Editing a nanobody against a bacterial metallopeptidase family protein

The starting design is a nanobody that lays its three CDRs and part of its framework across helices and loops of the target, a bacterial metallopeptidase family protein. All structures and binding changes described here are computed, and none has been checked by experiment.

Target sequence: MVNLSQKEFDRMVHLAIRRIPEAIRKQLHNIIITVQRRPSRKLLAELDLPADEPLLGIFQGTPLTERSATVPPLYPDTIFLFQEPLEAMCANLEELQLEIEITVVHEVAHYLGMGEAELAALGYE

Starting nanobody: QVQLQESGGGLVQAGGSLRLSCAASGNIFSTDEMGWYRQAPGKEREFVAAISGFGTTEYADSVKGRFTISRDNAKNTVYLQMNSLKPEDTAVYYCASRIRWYWGQGTQVTVSS

Computed backbone of the complex, before any changes:
Amino acid sequence: MVNLSQKEFDRMVHLAIRRIPEAIRKQLHNIIITVQRRPSRKLLAELDLPADEPLLGIFQGTPLTERSATVPPLYPDTIFLFQEPLEAMCANLEELQLEIEITVVHEVAHYLGMGEAELAALGYE
Amino acid sequence: QVQLQESGGGLVQAGGSLRLSCAASGNIFSTDEMGWYRQAPGKEREFVAAISGFGTTEYADSVKGRFTISRDNAKNTVYLQMNSLKPEDTAVYYCASRIRWYWGQGTQVTVSS
């Protein structure tokens, strides 16, 4: 089981983001990526997920395809990564780096309104 | 579009075993985490087990040592082997994709005392 300090985990996140293909990575300029230790029960309830769900990550915000020109978003577009669940799903640091990459890519796909076919063409599915 | 279909539920005596299957369509298995969840009547849905694309697993405390999640990538299928079943395990069991949150329709497991 992987168990990093918060600083070490943040560094792993930066390394994972650098592995994301440029076509996707350049789209991140307006997204906040933040790390929390675990998902709160309030967040899980808002997502209609079990209170004990070890959620890996989630996009919170308004996808680009749904953005209103006249109604501002309620909150900044943010990808949350949850350190404890991510570490628990990985046997080593190489798996952790890749798992973070996969999680971010799928959450960016949600932000961009990207379909499964587009993700598959980039090697993610 | 991903579709998930559970099977393998049924009635079993306490102490018995069942194996649940979740057949997935599409290519979601190569990049997605899969999980099993359950919901008993009048209770909130709860997490049971998860498996990564690498085969790393996680379990709820209530099922550790009794349940085993596995996957067969060639068949695009996830399994839940349930041993030493207790009446408390009675529930509808759901398979889910843990990134895009696609859910199956559920399969009933009833454990009689």
């Amino acid at each position: 089981m992987v168990n990093l300090s918060q600083k070490e985990f943040d560094r792993m996140v930066h390394l994972a983001i650098r592995r994301i293909p440029e076509a996707i990575r350049k789209q991140l300029h307006n997204i906040i990526i933040t790390v929390q230790r675990r998902p709160s029960r309030k967040l899980l309830a808002e997502l209609d997920l079990p209170a004990d769900e070890p959620l890996l990550g989630i996009f919170q915000g308004t996808p680009l395809t749904e953005r209103s020109a006249t109604v501002p978003p309620l909150y900044p577009d943010t990808i949350f990564l949850f350190q404890e669940p991510l570490e628990a799903m990985c046997a080593n640091l190489e798996e952790l780096q890749l798992e973070i990459e996969i999680t971010v890519v799928h959450e960016v796909a949600h932000y961009l309104g990207m379909g499964e076919a587009e993700l598959a063409a980039l090697g993610y599915e | 579009q991903v579709q998930l279909q559970e099977s393998g539920g049924g009635l079993v005596q306490a102490g018995g075993s069942l194996r649940l299957s979740c057949a997935a369509s599409g290519n979601i298995f190569s990049t997605d985490e899969m999980g099993w969840y359950r919901q008993a009547p009048g209770k909130e849905r709860e997490f049971v087990a998860a498996i990564s694309g690498f085969g790393t697993t996680e379990y709820a405390d209530s099922v550790k040592g009794r349940f085993t999640i596995s996957r067969d990538n060639a068949k695009n299928t996830v399994y839940l082997q349930m041993n030493s079943l207790k009446p408390e395990d009675t529930a509808v069991y759901y398979c889910a994709s843990r990134i895009r949150w696609y859910w199956g329709q559920g399969t009933q497991v009833t454990v009689s005392s």

Numbering is sequential along each chain, with no antibody scheme applied. On one side, the nanobody's framework residues Tyr37, Arg45 and Phe47 join Trp101 of CDR3 around the target loop from Leu49 to Leu56, and its Arg98 forms a salt bridge with that loop's Glu53. CDR2 covers target Met89, Glu95 and Leu98. CDR3 also reaches target His106 and Glu116, while CDR1 makes backbone hydrogen bonds to the target's terminal Glu125.

1. The paired CDR3 edits Ile99Leu and Tyr102Thr are predicted to diminish binding. In the starting design, Ile99 rests against target His106 and Tyr102 hydrogen-bonds to target Glu116. Threonine may be too short to keep that bond, but the variant cannot be placed reliably, and this pair alone does not show which edit is responsible. The starting design remains the running best.

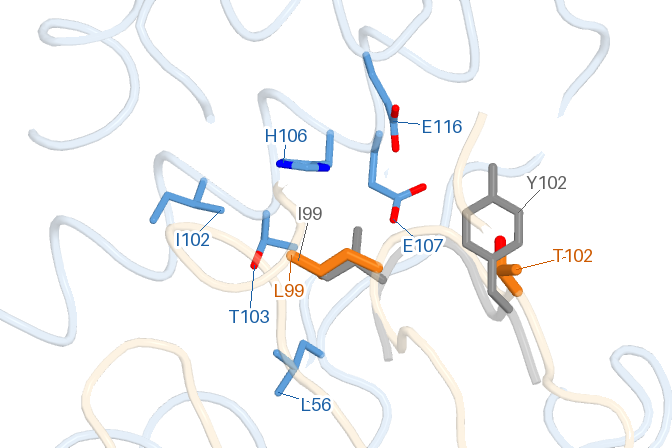
Ile99Leu and Tyr102Thr near target His106 and Glu116, with old side chains gray, new ones orange and target residues blue. Each close-up shows one of several predicted models, with close polar atoms joined by dashes; the discussion ignores those that don't recur across predictions.

2. Glu58Tyr, in CDR2, gives a large predicted gain and becomes the running best. The glutamate only grazes target Pro54, Ala88 and Met89, whereas the tyrosine packs against Pro54 and Met89. An aromatic ring suits these nonpolar side chains, and shedding a negative charge may also help against so acidic a target surface.

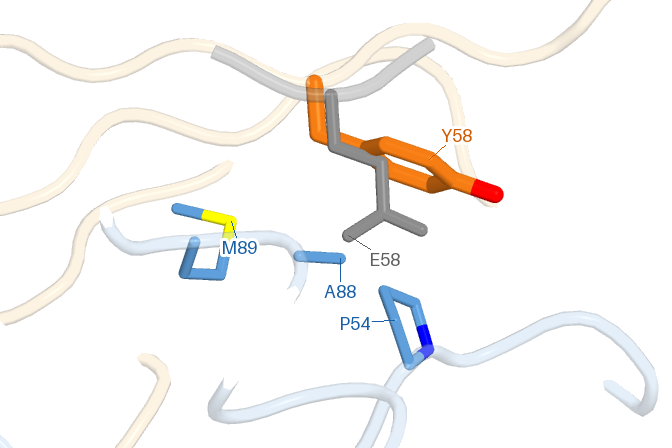
Glu58Tyr with target Pro54, Ala88 and Met89.

3. Asn27Gln, in CDR1, leaves predicted binding about the same and is not kept. Neither amide makes a lasting contact with the target, so the extra methylene appears to have nothing to reach.

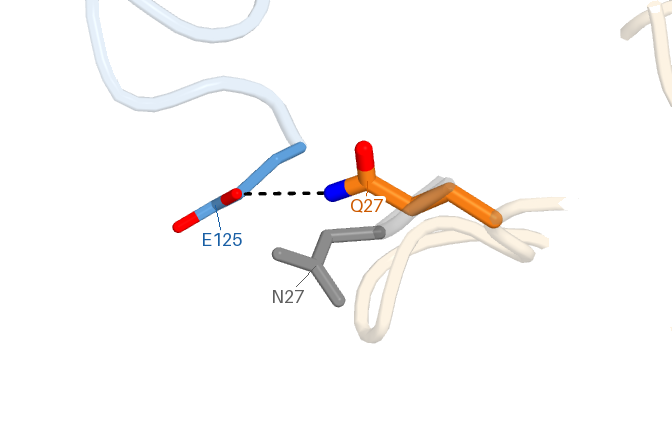
Asn27Gln, shown with target Glu125.

4. With Glu33Leu, also in CDR1, the variant ranks about level with the running best, which stands. The glutamate touches target Leu56 and lies against the like-charged Glu99; leucine keeps Leu56 and adds target Met89. Elsewhere, the nanobody's Phe47 gains packing against target Pro50 but loses its backbone hydrogen bond to Asp52, and nanobody Tyr102 settles against target Glu116. These shifts and the relief of repulsion may roughly cancel.

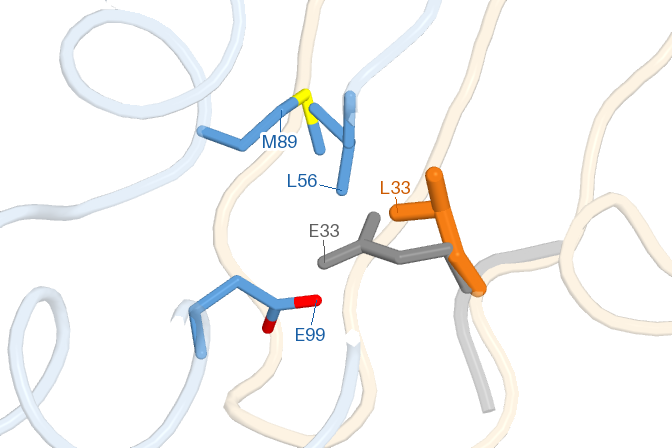
Glu33Leu among target Leu56, Met89 and Glu99.

5. Ala50Leu, in CDR2, makes no appreciable difference to predicted binding, and alanine stays. Both side chains lie against target Met89, and the larger one finds no additional partner.

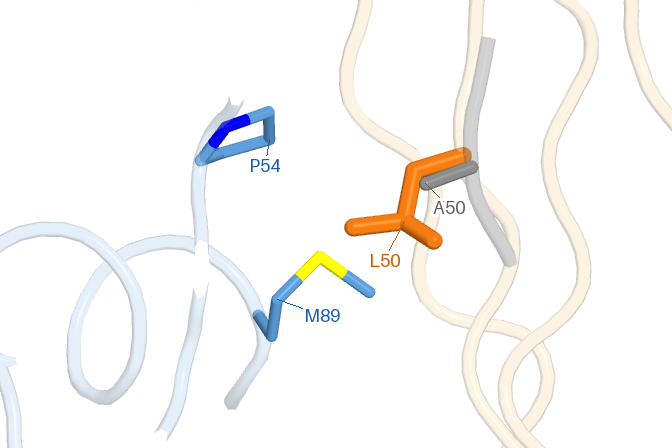
Ala50Leu with target Pro54 and Met89.

6. Combining Ala50Gly and Ser52Tyr in CDR2 brings a large predicted loss, and both are dropped. Beforehand, Ala50 contacts target Met89, while Ser52 just brushes target Met89 and Glu99. The variant has no dependable pose. Glycine may give up packing and loosen the backbone, or tyrosine may be too bulky here, but the two effects cannot be separated.

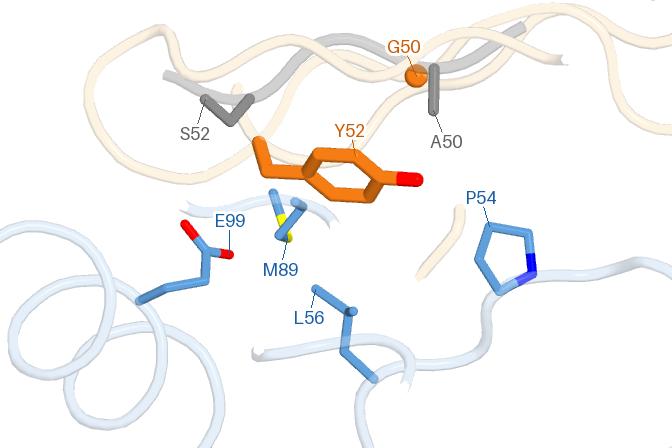
Ala50Gly and Ser52Tyr with target Pro54, Leu56, Met89 and Glu99.

7. After Arg98Phe, in CDR3, predicted binding is far weaker, so arginine stays. It pairs with target Glu53 and donates a hydrogen bond to the backbone of target Pro54. A phenyl ring can do neither, which probably explains the loss, although the variant's own placement is uncertain.

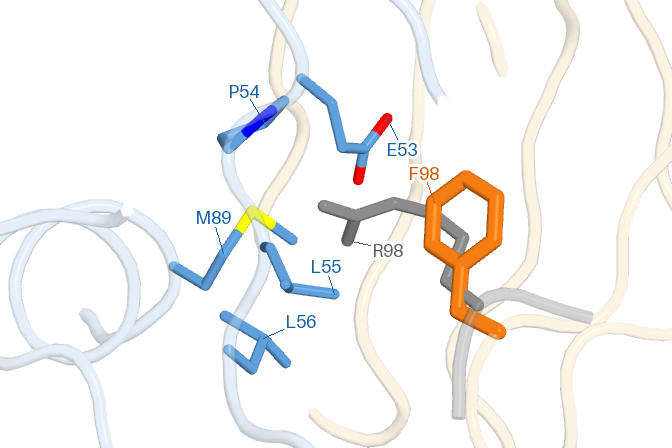
Arg98Phe laid onto the earlier design's pose, with target Glu53, Pro54, Leu55 and Leu56.

8. Asn27Pro ranks about the same as the running best and is set aside. Where asparagine has no stable partner, proline comes lightly against target Glu116, and the nanobody's Arg45 loses a hydrogen bond to the backbone of target Asp48. This part of CDR1 seems to tolerate even a constrained backbone.

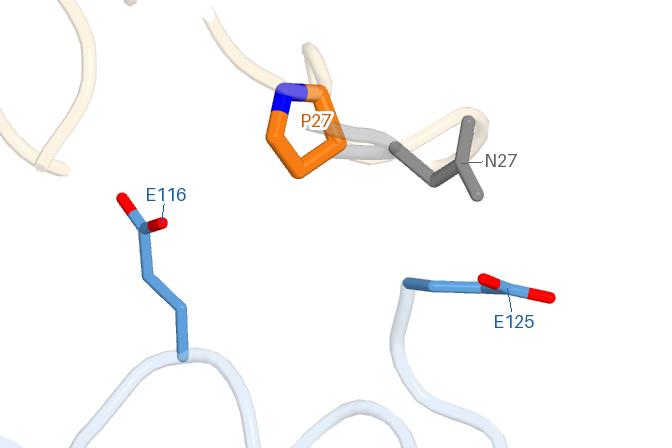
Asn27Pro with target Glu116 and Glu125.

9. Ser52Asn and Thr56Ser, together in CDR2, are predicted to boost binding, and both enter the running best. Unlike the loosely engaged serine, Asn52 packs against target Met89 and hydrogen-bonds to its backbone and to target Glu95. Ser56 keeps threonine's bond to Glu95 but gives up packing against target Met89 and Cys90, while nanobody Glu33 picks up contact with Met89. The asparagine's new bonds are a plausible cause, but neither edit is tested alone.

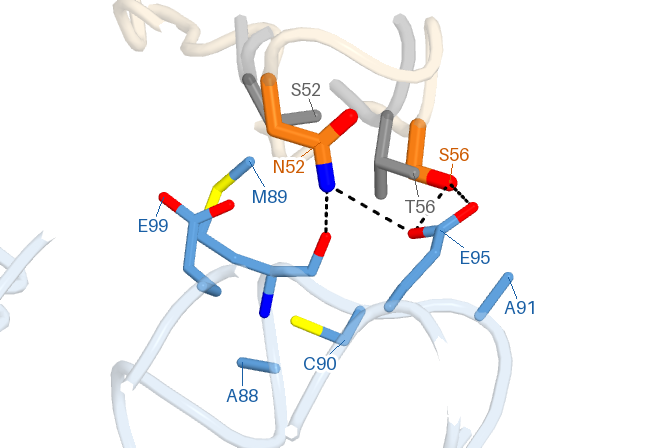
Ser52Asn and Thr56Ser with target Met89, Cys90, Glu95 and Glu99.

10. The CDR2 pair Ile51Leu and Ser56Gln ranks far worse and is discarded. In the running best, Ile51 hardly meets target Met89, and Ser56 bonds to target Glu95. Glutamine might overshoot that partner, or leucine might alter how CDR2 is supported; with two edits and no trustworthy pose, both remain guesses.

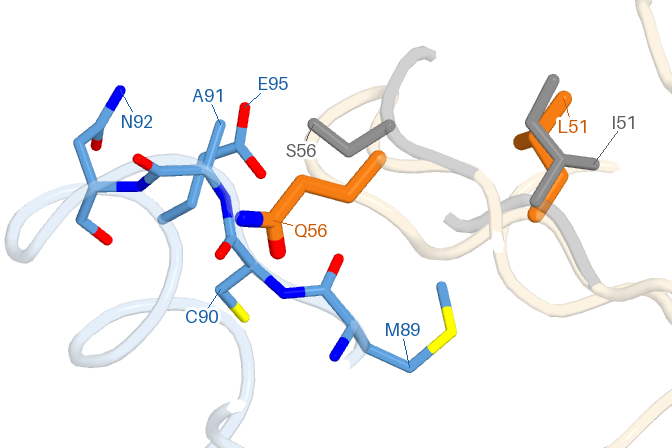
Ile51Leu and Ser56Gln laid onto the earlier design's pose, with target Met89, Cys90 and Glu95.

11. Asn27His has essentially no effect on predicted binding and is not carried forward. The asparagine by now skims target Glu125, and histidine forms a hydrogen bond to it, while nanobody Phe29 gains packing against target Glu116 and Glu125. The contacts do not explain why this brings no benefit.

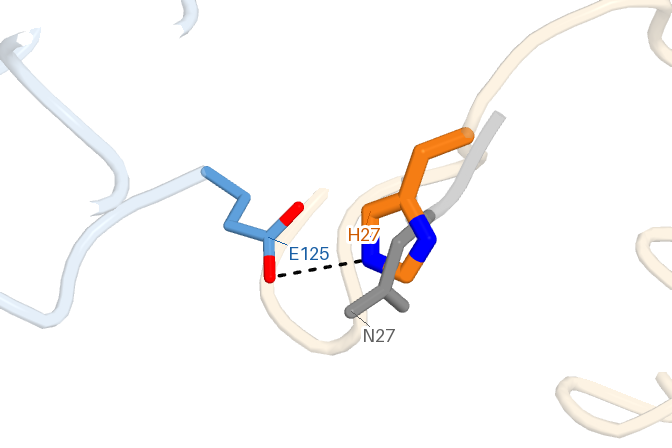
Asn27His beside target Glu125.

12. Phe54Asn, in CDR2, is predicted to diminish binding sharply, and phenylalanine is retained. Its ring lies on a target helix, against Glu95 and Leu98. A small polar amide would probably cover that surface poorly, though the variant gives no reliable pose to inspect.

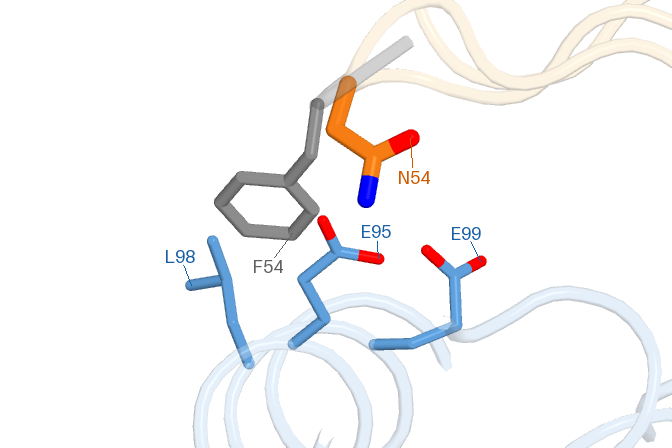
Phe54Asn with target Glu95, Leu98 and Glu99.

13. Ile51Ser produces a predicted loss and is not kept. The faint contact with target Met89 disappears, even as the nanobody's Phe29 and Phe54 gain packing against target Glu125 and Ile102, respectively. The contacts account poorly for the result. This isoleucine usually points into a nanobody's core, so serine may weaken the support beneath CDR2.

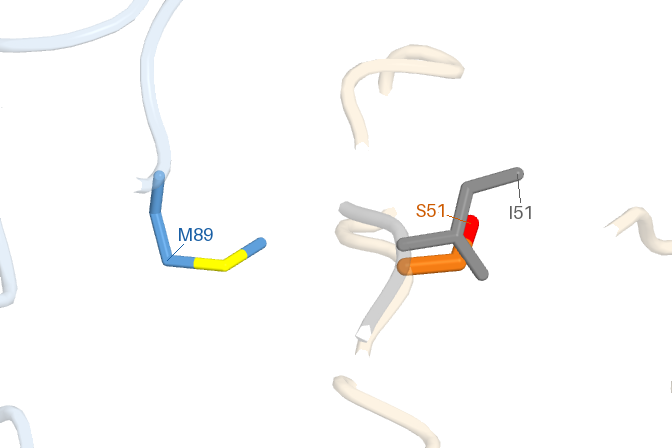
Ile51Ser, shown with target Met89.

14. With Ile99Leu on its own, predicted binding is stronger, and the variant becomes the running best. Both isomers rest against target His106, and nanobody Glu33 loses its packing against target Met89, so no new contact explains the gain; leucine may simply fit better. This points to Tyr102Thr as the likelier liability in the first variant, although the surrounding design has since changed.

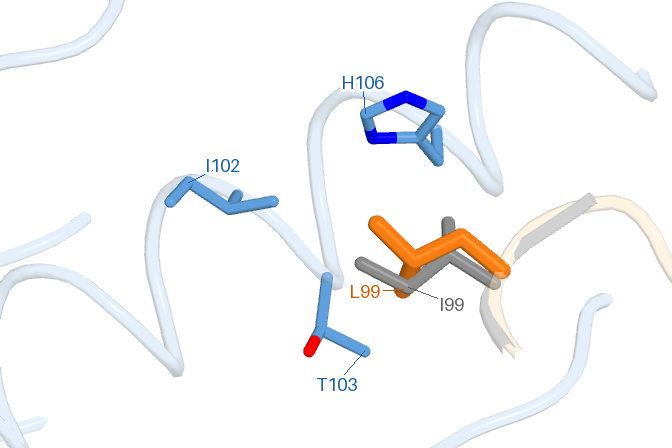
Ile99Leu with target Ile102, Thr103 and His106.

15. Thr57Trp, in CDR2, ranks worse, leaving the running best unchanged. Threonine only grazes target Ala88, and the much larger indole manages no more than glancing contact with Ala88 and Met89. The added bulk buys no real packing, though the cause of the loss is unclear.

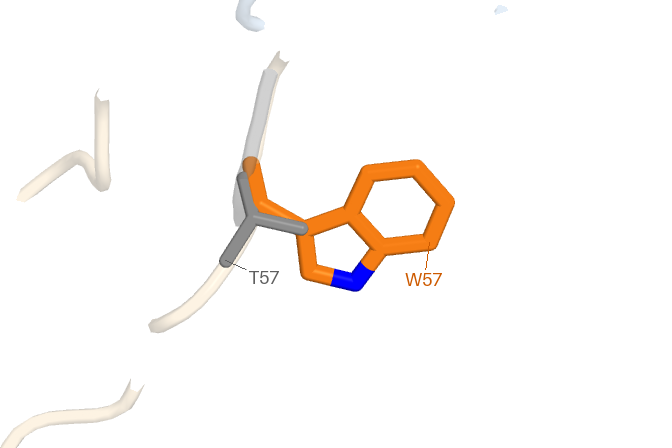
Thr57Trp, with no target residue close enough to be drawn.

16. Predicted binding is weaker with Tyr102Arg, so tyrosine stays. The tyrosine both hydrogen-bonds to target Glu116 and lies against it, whereas arginine scarcely reaches it despite the complementary charge. The nanobody's Asn52 and Arg100 also lose packing against target Met89 and His106, respectively. The rigid ring probably positions its donor better than a flexible side chain can.

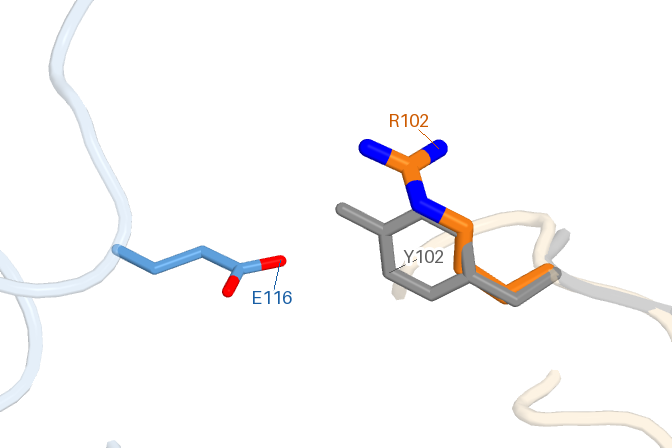
Tyr102Arg beside target Glu116.

17. Phe29His, in CDR1, is roughly neutral for predicted binding and is not adopted. Phenylalanine brushes target Glu125, while histidine packs against both Ala120 and Glu125. As at nanobody position 27, extra contact with the target's C-terminal end seems to count for little.

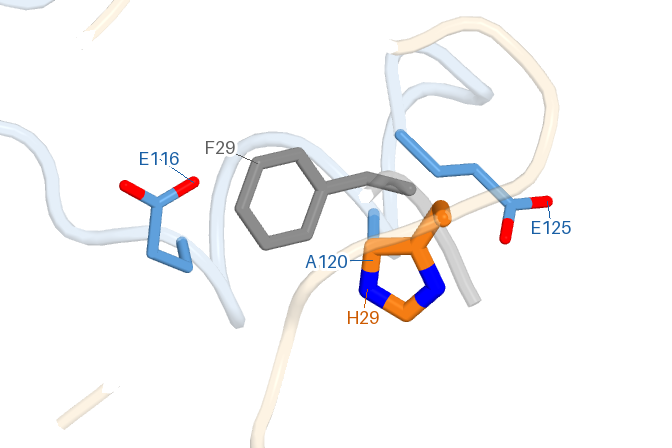
Phe29His with target Glu116, Ala120 and Glu125.

The best design overall is variant 14, carrying Ser52Asn, Thr56Ser, Glu58Tyr and Ile99Leu. It ranks far better than the start, and its interface is modelled with confidence.

Final nanobody: QVQLQESGGGLVQAGGSLRLSCAASGNIFSTDEMGWYRQAPGKEREFVAAINGFGSTYYADSVKGRFTISRDNAKNTVYLQMNSLKPEDTAVYYCASRLRWYWGQGTQVTVSS

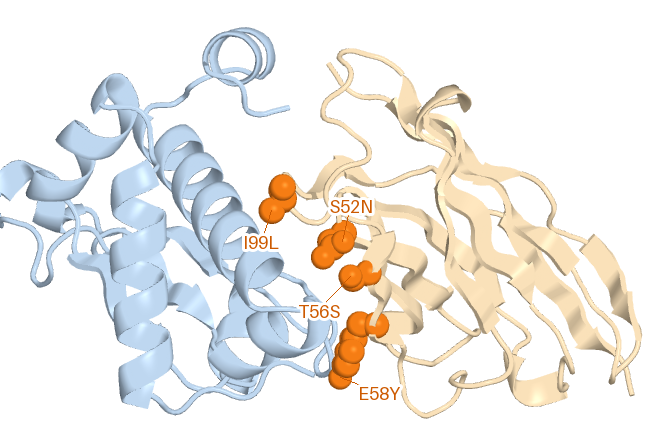
The whole final complex, with the target pale blue, the nanobody pale orange and the side chains that differ from the start as orange spheres.

The predictions favor a binder that covers this target's nonpolar patches with aromatic rings and meets its glutamates with well-placed donors. In CDR2, that means Tyr58, which ends up against target Pro54 and Ala88, and Phe54 over target Glu95 and Leu98. Alongside them, the compact polar pair Asn52 and Ser56 bonds to target Glu95, with the asparagine also holding Met89. In CDR3, they favor Arg98 for target Glu53, Leu99 for target His106 and Tyr102 for target Glu116, which also forms a salt bridge with nanobody Arg100. The nanobody's Tyr37, Phe47 and Trp101 continue to grip the target loop around Glu53, though no edit tests them.

The predictions argue against removing the nanobody's charge at 98 or its rings at 54 and 102, replacing Ile51 with serine, or putting tryptophan at 57. They also disfavor Gly50 combined with Tyr52, and Leu51 combined with Gln56. The edits tried at nanobody positions 27, 29 and 33 change little. Matching charge alone appears insufficient on this acidic surface: the favored side chains also have the shape and reach to meet their partners.